This site asks a binder to do two things at once. It is mostly helical, with greasy patches set among several acids, a few histidines and an occasional basic residue. A binder must bury oily side chains against the patches while placing charges that suit the acids. The target is the putative catalytic core domain of a bacterial MazG protein, a nucleoside triphosphate pyrophosphohydrolase.

Target sequence: MSNTMFPINHALNGGDDCPTECGDWLSDVGAEIHANKLRHGWKVTTSEDWEDQHEIPAVLALIHSEVSEALEAFRKNDRANFEEELADIGIRLIGLSHGMGIDLKTAIFEKVRRNRVREYRHGGKRV

The binder is a nanobody, which reaches its target mainly through three loops, CDR1, CDR2 and CDR3.

Starting nanobody, the first template: QVQLVESGGGLVQAGGSLRLSCTASGYEGVFDIMAWYRQAPGKERELVAAITKDGFAIYADSVKGRFTISRDNTKNTVSLQMDSLKPEDTAVYYCNALRKIKGDFGYESFWGQGTQVTVSS

Predicted starting complex, target first:
Amino acid sequence: MSNTMFPINHALNGGDDCPTECGDWLSDVGAEIHANKLRHGWKVTTSEDWEDQHEIPAVLALIHSEVSEALEAFRKNDRANFEEELADIGIRLIGLSHGMGIDLKTAIFEKVRRNRVREYRHGGKRV
Amino acid sequence: QVQLVESGGGLVQAGGSLRLSCTASGYEGVFDIMAWYRQAPGKERELVAAITKDGFAIYADSVKGRFTISRDNTKNTVSLQMDSLKPEDTAVYYCNALRKIKGDFGYESFWGQGTQVTVSS
Repeated sequence: MSNTMFPINHALNGGDDCPTECGDWLSDVGAEIHANKLRHGWKVTTSEDWEDQHEIPAVLALIHSEVSEALEAFRKNDRANFEEELADIGIRLIGLSHGMGIDLKTAIFEKVRRNRVREYRHGGKRV
Repeated sequence: QVQLVESGGGLVQAGGSLRLSCTASGYEGVFDIMAWYRQAPGKERELVAAITKDGFAIYADSVKGRFTISRDNTKNTVSLQMDSLKPEDTAVYYCNALRKIKGDFGYESFWGQGTQVTVSS
């Protein structure tokens, strides 16, 4: 699957079709994360875990831990570790979304588009 | 072997206070998350509070303003100060600790045996 297009251009333009080679790289990355966790013998979050009062809270808490580590890297002026911790946040978020069957690409695009429309409503007259 | 041991549970009247404590042994590192869960009879286990190793705390809405989670990383201890207790806080309270797995994105979860908290009206 080609990924020569940036998804953000599609969302910001509010209607331009993403070329067929744009693909869904978030889903592809999610599948890779899923396969890696299974190969290493770890539990993968699924939609059934919505009924489990531990898995979802645990994964979300671990995302908080990665955010805290990113902040510490910034405080130490450690750019390389900061980038790694941002990647760790992304991996946990994408893995969670993929395992639960959430179409994260579409959710992000719709949210970005909605926020842009709201901004335009406020940009000319609100004072 | 990682072992988590809770203490501090008991019977208390509504409006009273209890302090739960949980000490981890068999691990020399710092857990990424320490947390308290509770399970009332006939209900599902629910998260009460969690705290990162840097001290960022997360609370269930039902306990905000009444409960305070804290941890001491040098002793591998997590505590839950429970104030203004209500009969609906009656449950078995479980200590939980999470450890990230080096080199991938799994985690290990460890549980205590639980301590009973009973709040009489």

Residues are counted straight along each chain. Every structure and every effect on binding described here is a model's reasonable estimate, not a measurement.

On the target, Ala58, Ala61 and Leu62 form the greasy center, flanked by His54 and His64. Glu55, Glu66 and Glu69 supply negative charge, Arg92 positive charge, and Trp42 a broad aromatic face on a loop. Each candidate below changes the current template, which is replaced only when a candidate ranks higher.

## Candidate 1: positions 100, 106 and 109

Three CDR3 replacements came together: lysine 100 to asparagine, glycine 106 to glutamine and serine 109 to leucine. Predicted affinity decreased greatly, and the template stayed as it was. In the template, Lys100 formed salt bridges with the target's Glu66 and Glu69 and lay against Leu62, while Ser109 hydrogen-bonded to His54. Gly106 made only slight contact with Trp42. The model gave no trustworthy placement for the candidate, so its new contacts cannot be read. Losing lysine's positive charge beside two acids probably hurt, but the three changes cannot be separated.

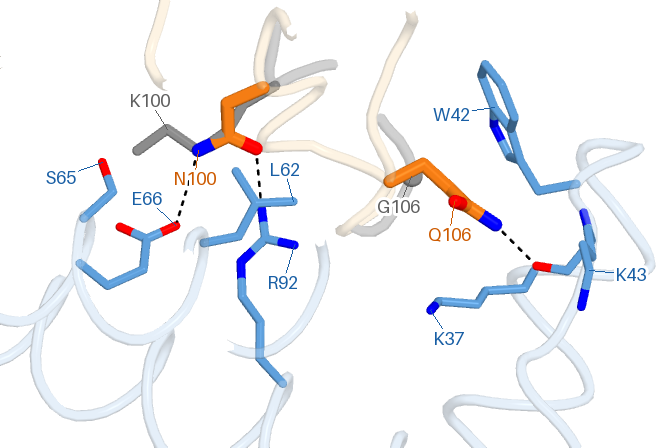
Asparagine 100 and glutamine 106 (orange) over the old side chains (gray), near the target's Leu62, Glu66, Arg92 and Trp42 (blue). In every panel, a dashed line is a polar contact in that particular model; some don't hold up in repeat predictions, and the text doesn't count them.

## Candidate 2: position 109

Here one CDR3 replacement stood alone, serine 109 to glutamate. The candidate ranked lower, and the template was kept. Ser109 had offered a small hydroxyl that hydrogen-bonded to the target's His54. With glutamate the modelled interface was no longer dependable. A likely reason is size: glutamate is much bulkier than serine and may not fit the same space.

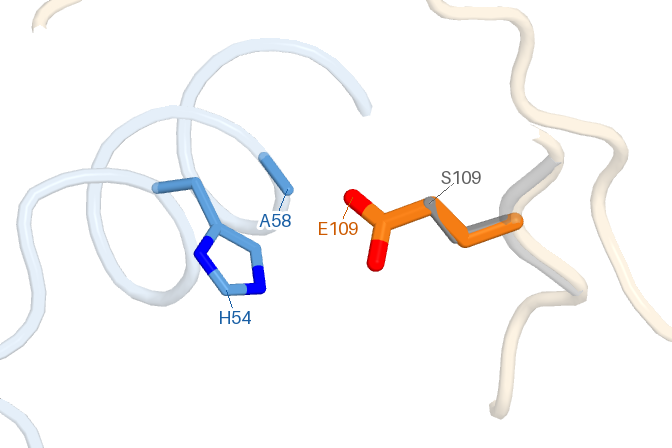
Serine 109 to glutamate, beside the target's His54 and Ala58.

## Candidate 3: positions 53, 58 and 100

This candidate combined lysine 53 to tyrosine and isoleucine 58 to valine, both in CDR2, with lysine 100 to leucine in CDR3. Computed binding went down sharply, so nothing was carried forward. Lys53 had paired with the target's Glu69, Ile58 had rested on His64, and Lys100 had bridged Glu66 and Glu69. No reliable pose emerged to show what replaced them. Two positive charges facing acids were removed at once, which plausibly cost more than the mild trimming at 58, though the set doesn't prove it.

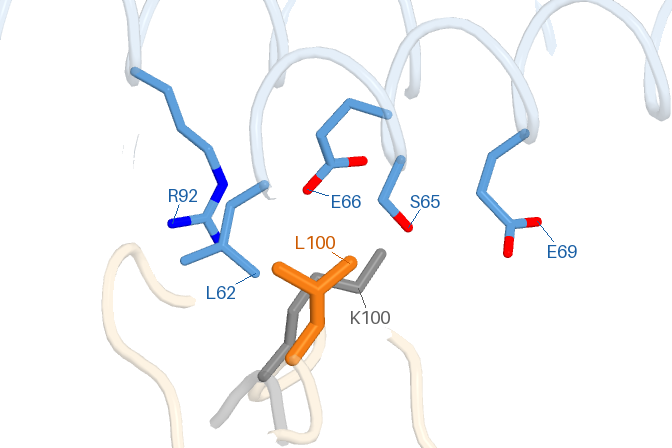
Lysine 100 to leucine, near the target's Leu62, Glu66, Glu69 and Arg92.

## Candidate 4: positions 52, 107 and 109

The replacements were threonine 52 to tyrosine in CDR2, with tyrosine 107 to serine and serine 109 to phenylalanine in CDR3. The candidate ranked far lower than the template, which remained in place. Thr52 had touched the target's His64. Tyr107 had done more, hydrogen-bonding to Glu55 while its ring covered Ala58 and Leu62; Ser109 had bonded to His54. The model lost confidence in the complex. Serine is too small to cover the greasy patch as tyrosine did, which may be part of the trouble, but the other two changes share the blame.

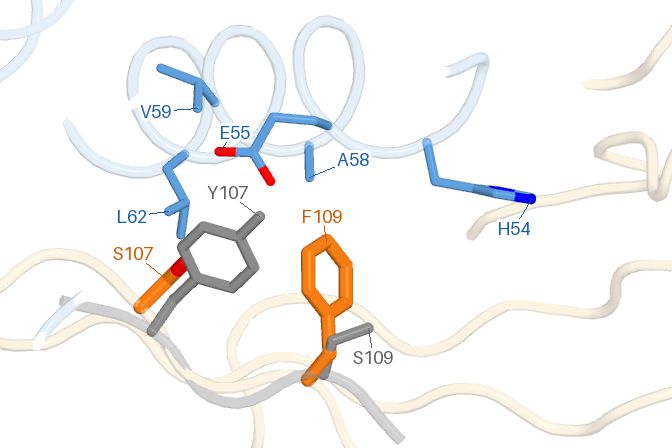
Tyrosine 107 to serine and serine 109 to phenylalanine, around the target's His54, Glu55, Ala58 and Leu62.

## Candidate 5: positions 53, 104 and 105

Lysine 53 to aspartate in CDR2 was joined by aspartate 104 to asparagine and phenylalanine 105 to isoleucine in CDR3. Predicted affinity decreased, and the template held. Lys53 had formed a salt bridge with the target's Glu69, so aspartate there would set like charges against each other, a probable contributor. Asp104 had hydrogen-bonded to His40 and Trp42, and Phe105 had lain against Asp88, Ile91 and Arg92. With no convincing pose, the separate effects stay unknown.

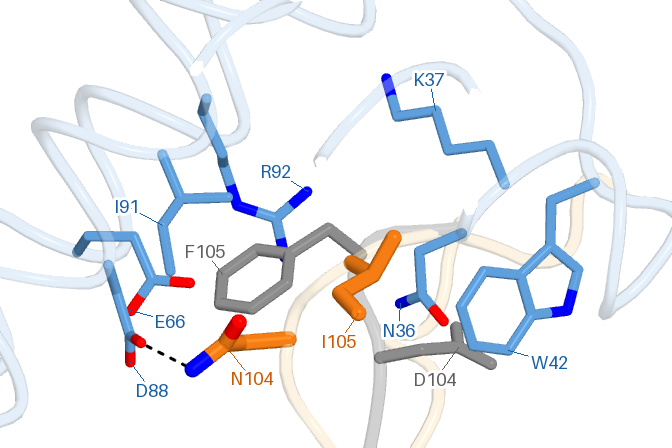
Aspartate 104 to asparagine and phenylalanine 105 to isoleucine, near the target's Trp42, Asp88, Ile91 and Arg92.

## Candidate 6: position 52

The sole replacement was threonine 52 to aspartate, in CDR2. Computed binding was essentially unchanged, so the template stayed. Thr52 had leaned on the target's His64; Asp52 instead touched Ser65 and hydrogen-bonded to Ser68. Elsewhere, Lys100 lost its salt bridge with Glu69, and the binder's Asp54 came near that same acid. The new polar contact was perhaps offset by these less favorable charge changes.

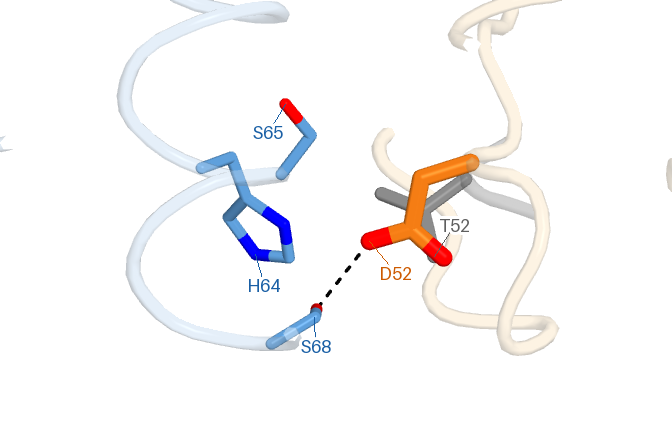
Threonine 52 to aspartate, beside the target's His64, Ser65 and Ser68.

## Candidate 7: positions 96 and 108

Two CDR3 replacements were paired, asparagine 96 to leucine and glutamate 108 to isoleucine. The candidate ranked lower and was not adopted. Leu96 gained contact with the target's His54, which Asn96 had scarcely met, and residue 108 lay against Trp42 both before and after. Meanwhile Ser109 lost its hydrogen bond to His54 and Ile58 let go of His64. Those losses may outweigh the added greasy contact, though neither replacement can be singled out.

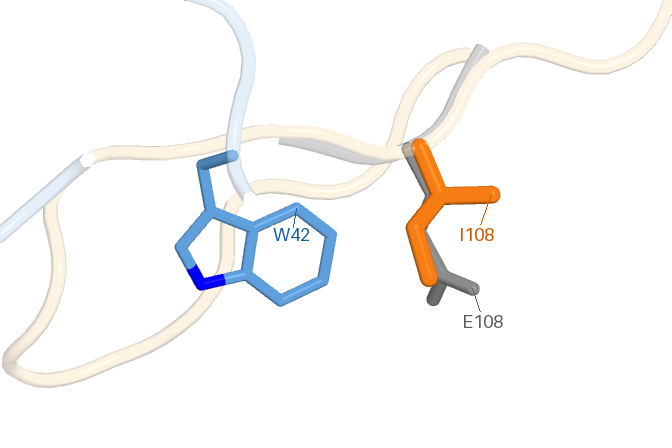
Glutamate 108 to isoleucine, facing the target's Trp42.

## Candidate 8: position 32

In CDR1, aspartate 32 to proline was the only replacement. Predicted affinity fell steeply, and the template was retained. Asp32 had sat near the target's Glu69, an unfavorable pairing of negative charges, so removing it might have seemed harmless. Yet the modelled complex became unreliable. Proline restricts the backbone, and the likeliest explanation is a disturbed loop rather than a missed contact.

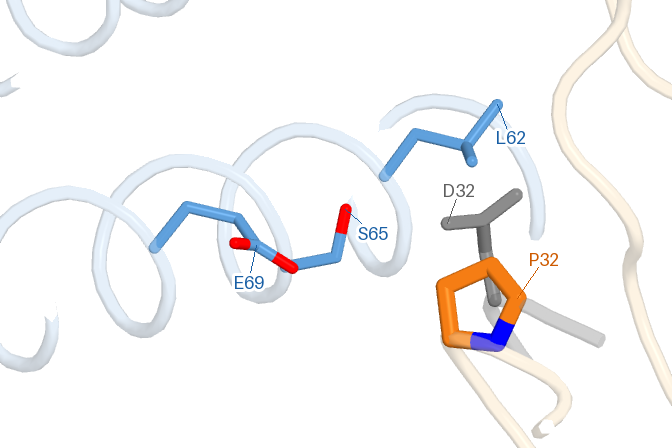
Aspartate 32 to proline, near the target's Leu62, Ser65 and Glu69.

## Candidate 9: position 107

Tyrosine 107 to threonine, in CDR3, was tested by itself. It ranked far lower, leaving the template unchanged. The tyrosine had combined a hydrogen bond to the target's Glu55 with broad contact over Ala58 and Leu62. Threonine keeps a hydroxyl but has no ring, and the model found no firm interface with it. This isolates position 107 as important, probably because the aromatic surface is needed.

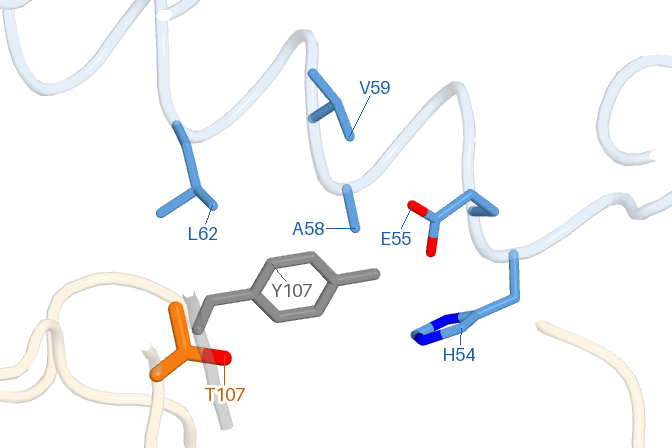
Tyrosine 107 to threonine, around the target's Glu55, Ala58 and Leu62.

## Candidate 10: positions 105 and 106

Neighboring CDR3 residues changed together: phenylalanine 105 to tryptophan and glycine 106 to leucine. Computed binding went down by a wide margin, and neither replacement was kept. Phe105 had rested on the target's Asp88, Ile91 and Arg92, with its backbone hydrogen-bonded to Arg92, whereas Gly106 had only grazed Trp42. No credible pose was returned. Added bulk at both positions may have crowded the loop, but the pair leaves the culprit open.

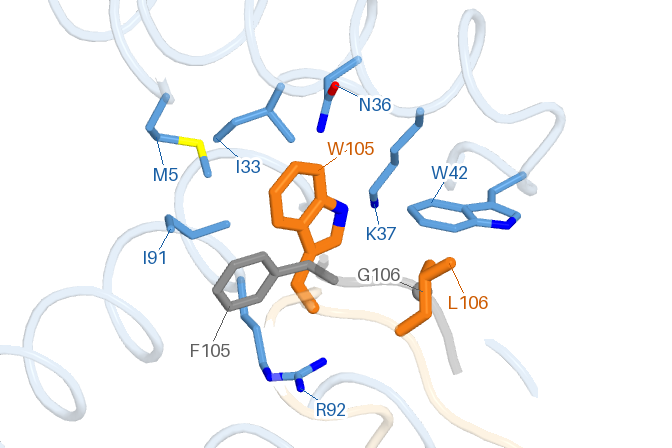
Phenylalanine 105 to tryptophan and glycine 106 to leucine, near the target's Trp42, Ile91 and Arg92.

## Candidate 11: positions 33, 58 and 108

One replacement fell in each loop: isoleucine 33 to aspartate in CDR1, isoleucine 58 to threonine in CDR2 and glutamate 108 to serine in CDR3. The candidate ranked far below the template, which carried on. Ile33 had been set against the target's Ala61, Ile58 against His64 and Glu108 against Trp42. The model could not place the new version with confidence. A charged aspartate facing greasy Ala61 is a poor chemical match and a reasonable suspect, though not an isolated one.

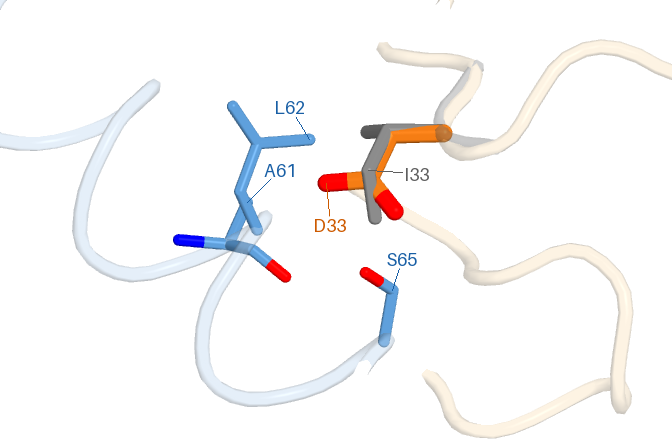
Isoleucine 33 to aspartate, laid onto the earlier design's pose, near the target's Ala61, Leu62 and Ser65.

## Candidate 12: position 106

Glycine 106 to glutamine, in CDR3, was now tried alone. Predicted affinity barely moved, and the template was not replaced. Gln106 lay against the target's Trp42 and its side chain hydrogen-bonded to the backbone of Lys43, but Ile101 lost its own contact with Trp42. Gain and loss plausibly canceled. The same replacement was part of the first candidate, whose large drop therefore probably came mainly from its other changes.

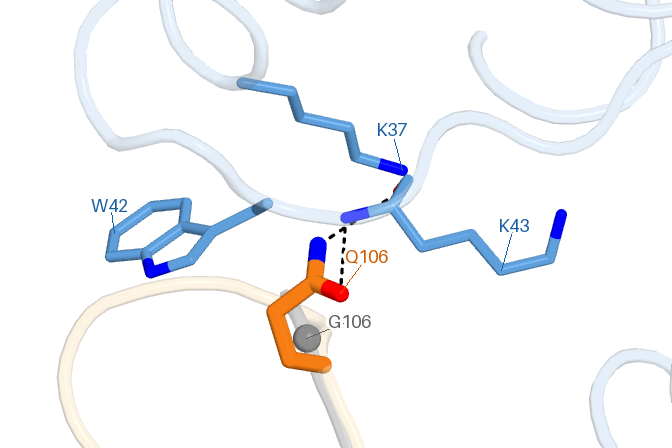
Glycine 106 to glutamine, beside the target's Trp42 and Lys43.

## Candidate 13: positions 33, 98 and 100

Isoleucine 33 to tyrosine in CDR1 was combined with leucine 98 to glutamate and lysine 100 to alanine in CDR3. Computed binding dropped heavily, so the template survived. Ile33 had touched the target's Ala61, Leu98 had covered Ala58 and Leu62, and Lys100 had bridged Glu66 and Glu69. The candidate had no dependable pose. It put a negative charge against a greasy patch and took a positive one away from two acids; both probably hurt, in unknown proportion.

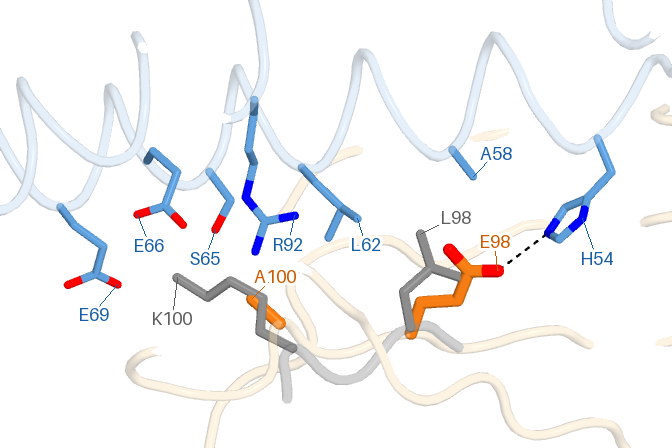
Leucine 98 to glutamate and lysine 100 to alanine, near the target's Ala58, Leu62, Glu66 and Glu69.

## Candidate 14: positions 56, 58 and 104

Phenylalanine 56 to serine and isoleucine 58 to leucine, in CDR2, accompanied aspartate 104 to tyrosine in CDR3. Predicted affinity increased, and all three replacements entered the new template. Ser56 still touched the target's His64 and added a hydrogen bond to it; Leu58 kept its contact there. Tyr104 retained a hydrogen bond to His40 and lay against both His40 and Trp42, where Asp104 had bonded to both. Tyrosine's aromatic ring suits Trp42, a likely benefit, but the gain belongs to the trio.

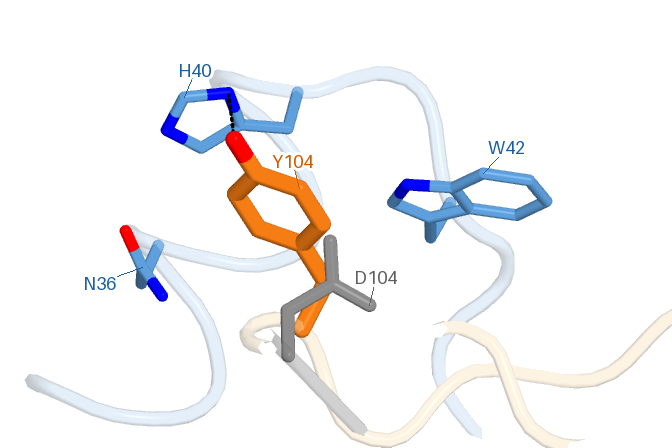
Aspartate 104 to tyrosine, near the target's Asn36, His40 and Trp42.

## Candidate 15: positions 33, 53 and 98

Three conservative replacements followed: isoleucine 33 to valine in CDR1, lysine 53 to arginine in CDR2 and leucine 98 to isoleucine in CDR3. The ranking hardly changed, and the template stood. Val33 still met the target's Ala61, Ile98 still covered Ala58 and Leu62 while also reaching His54, and residue 53 stayed at the margin of Glu69 either way. Each replacement preserved the character of the side chain, which fits the flat result.

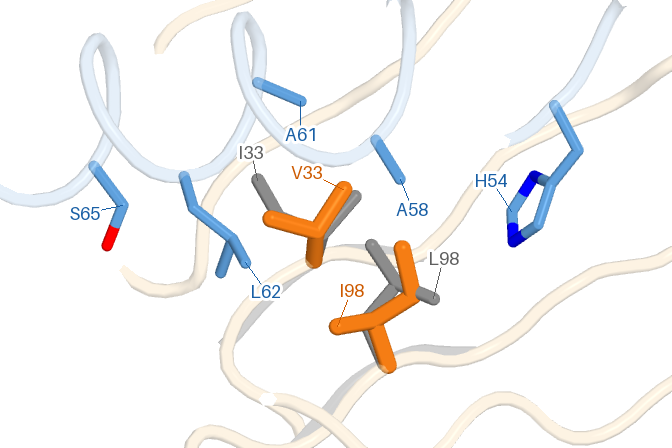
Isoleucine 33 to valine and leucine 98 to isoleucine, around the target's His54, Ala58, Ala61 and Leu62.

## Candidate 16: positions 52 and 54

Two CDR2 replacements were made, threonine 52 to aspartate and aspartate 54 to serine. The candidate ranked higher and became the template. Asp52 hydrogen-bonded to the target's Ser68 and touched Ser65, giving up Thr52's contact with His64. Ser54 kept only a light touch on Ser68, where Asp54 had also sat near Glu69. Aspartate 52 alone had made little difference on the earlier template; removing the negative charge at 54 may have helped, but that change was never tested alone.

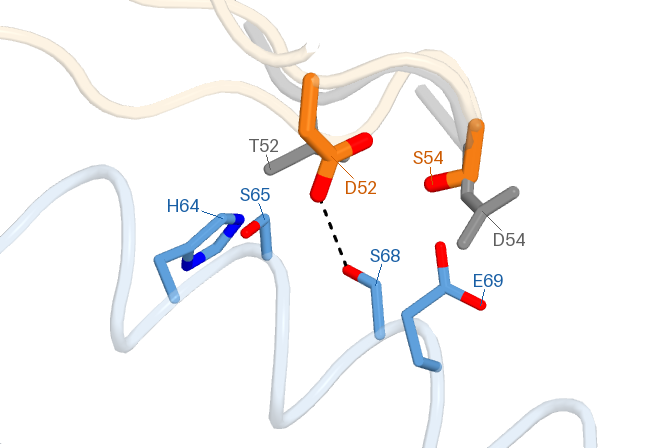
Threonine 52 to aspartate and aspartate 54 to serine, near the target's Ser65, Ser68 and Glu69.

## Candidate 17: position 105

The replacement was phenylalanine 105 to glycine, in CDR3. Computed binding went up, and glycine was carried forward. The surprise is how much contact disappeared: Phe105 had covered the target's Asp88, Ile91 and Arg92, and its backbone had bonded to Lys37 and Arg92. Gly105 kept only the backbone bond to Arg92, and Tyr104 released His40. Lys100 also no longer sat near the like-charged Arg92, which may have helped, but the contacts do not fully explain the gain.

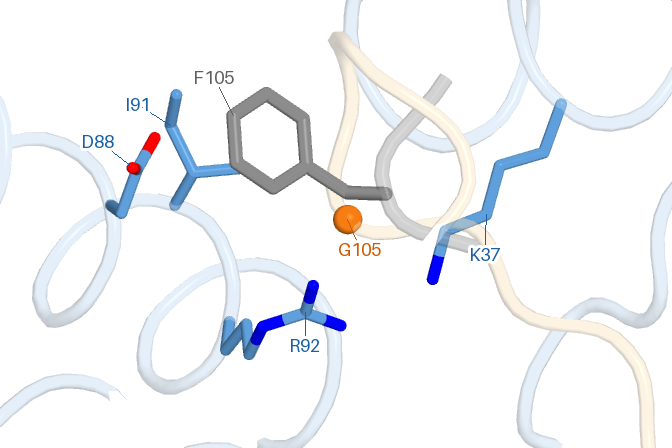
Phenylalanine 105 to glycine, near the target's Lys37, Asp88, Ile91 and Arg92.

## The last template

This last template was the best design overall, with a predicted affinity far above the starting nanobody's. It carried serine 56, leucine 58, tyrosine 104, aspartate 52, serine 54 and glycine 105.

Final sequence: QVQLVESGGGLVQAGGSLRLSCTASGYEGVFDIMAWYRQAPGKERELVAAIDKSGSALYADSVKGRFTISRDNTKNTVSLQMDSLKPEDTAVYYCNALRKIKGYGGYESFWGQGTQVTVSS

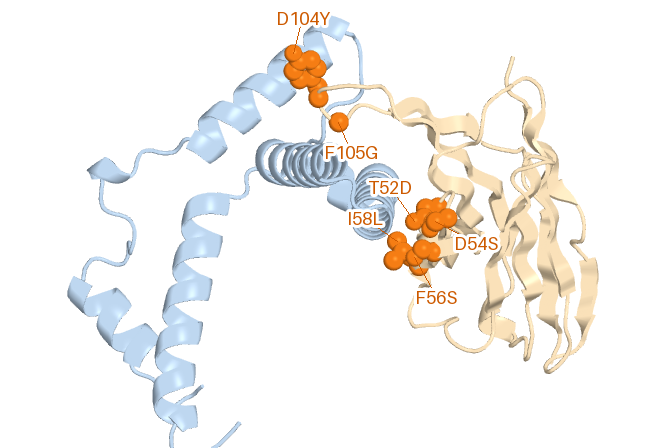
The whole final complex, with the target pale blue, the binder pale orange and the side chains that differ from the start shown as orange spheres.

## What this target wants from a binder

The predictions favored a greasy and aromatic core framed by well-placed polar groups. Tyrosine 107 had the clearest case: it covered Ala58 and Leu62 while bonding to Glu55, and threonine alone in its place was strongly disfavored. Positions 33 and 98 appeared to want aliphatic side chains against Ala61, Ala58 and Leu62. Valine and isoleucine were tolerated there together, while candidates with charged residues at either position fared badly.

Lysine 100 looked valuable for its charge opposite Glu66 and Glu69. Every candidate without it ranked far lower, though always with other changes. Serine 109, bonded to His54, was best left small: glutamate alone was disfavored, and leucine and phenylalanine appeared only in failing groups.

Around the edge, serine 56, leucine 58 and tyrosine 104 were favored as a set against His64 and Trp42, as was aspartate 52 with serine 54 near Ser65 and Ser68. Glycine at 105 was favored on its own, a reminder that more contact does not always mean better predicted binding. At 106, glutamine was neutral.

The predictions advised against proline at 32, and they gave reason to be wary of negative charge against the greasy center or close to Glu69. The final design still kept Asp32 near that acid, so the rule is a leaning, not a law.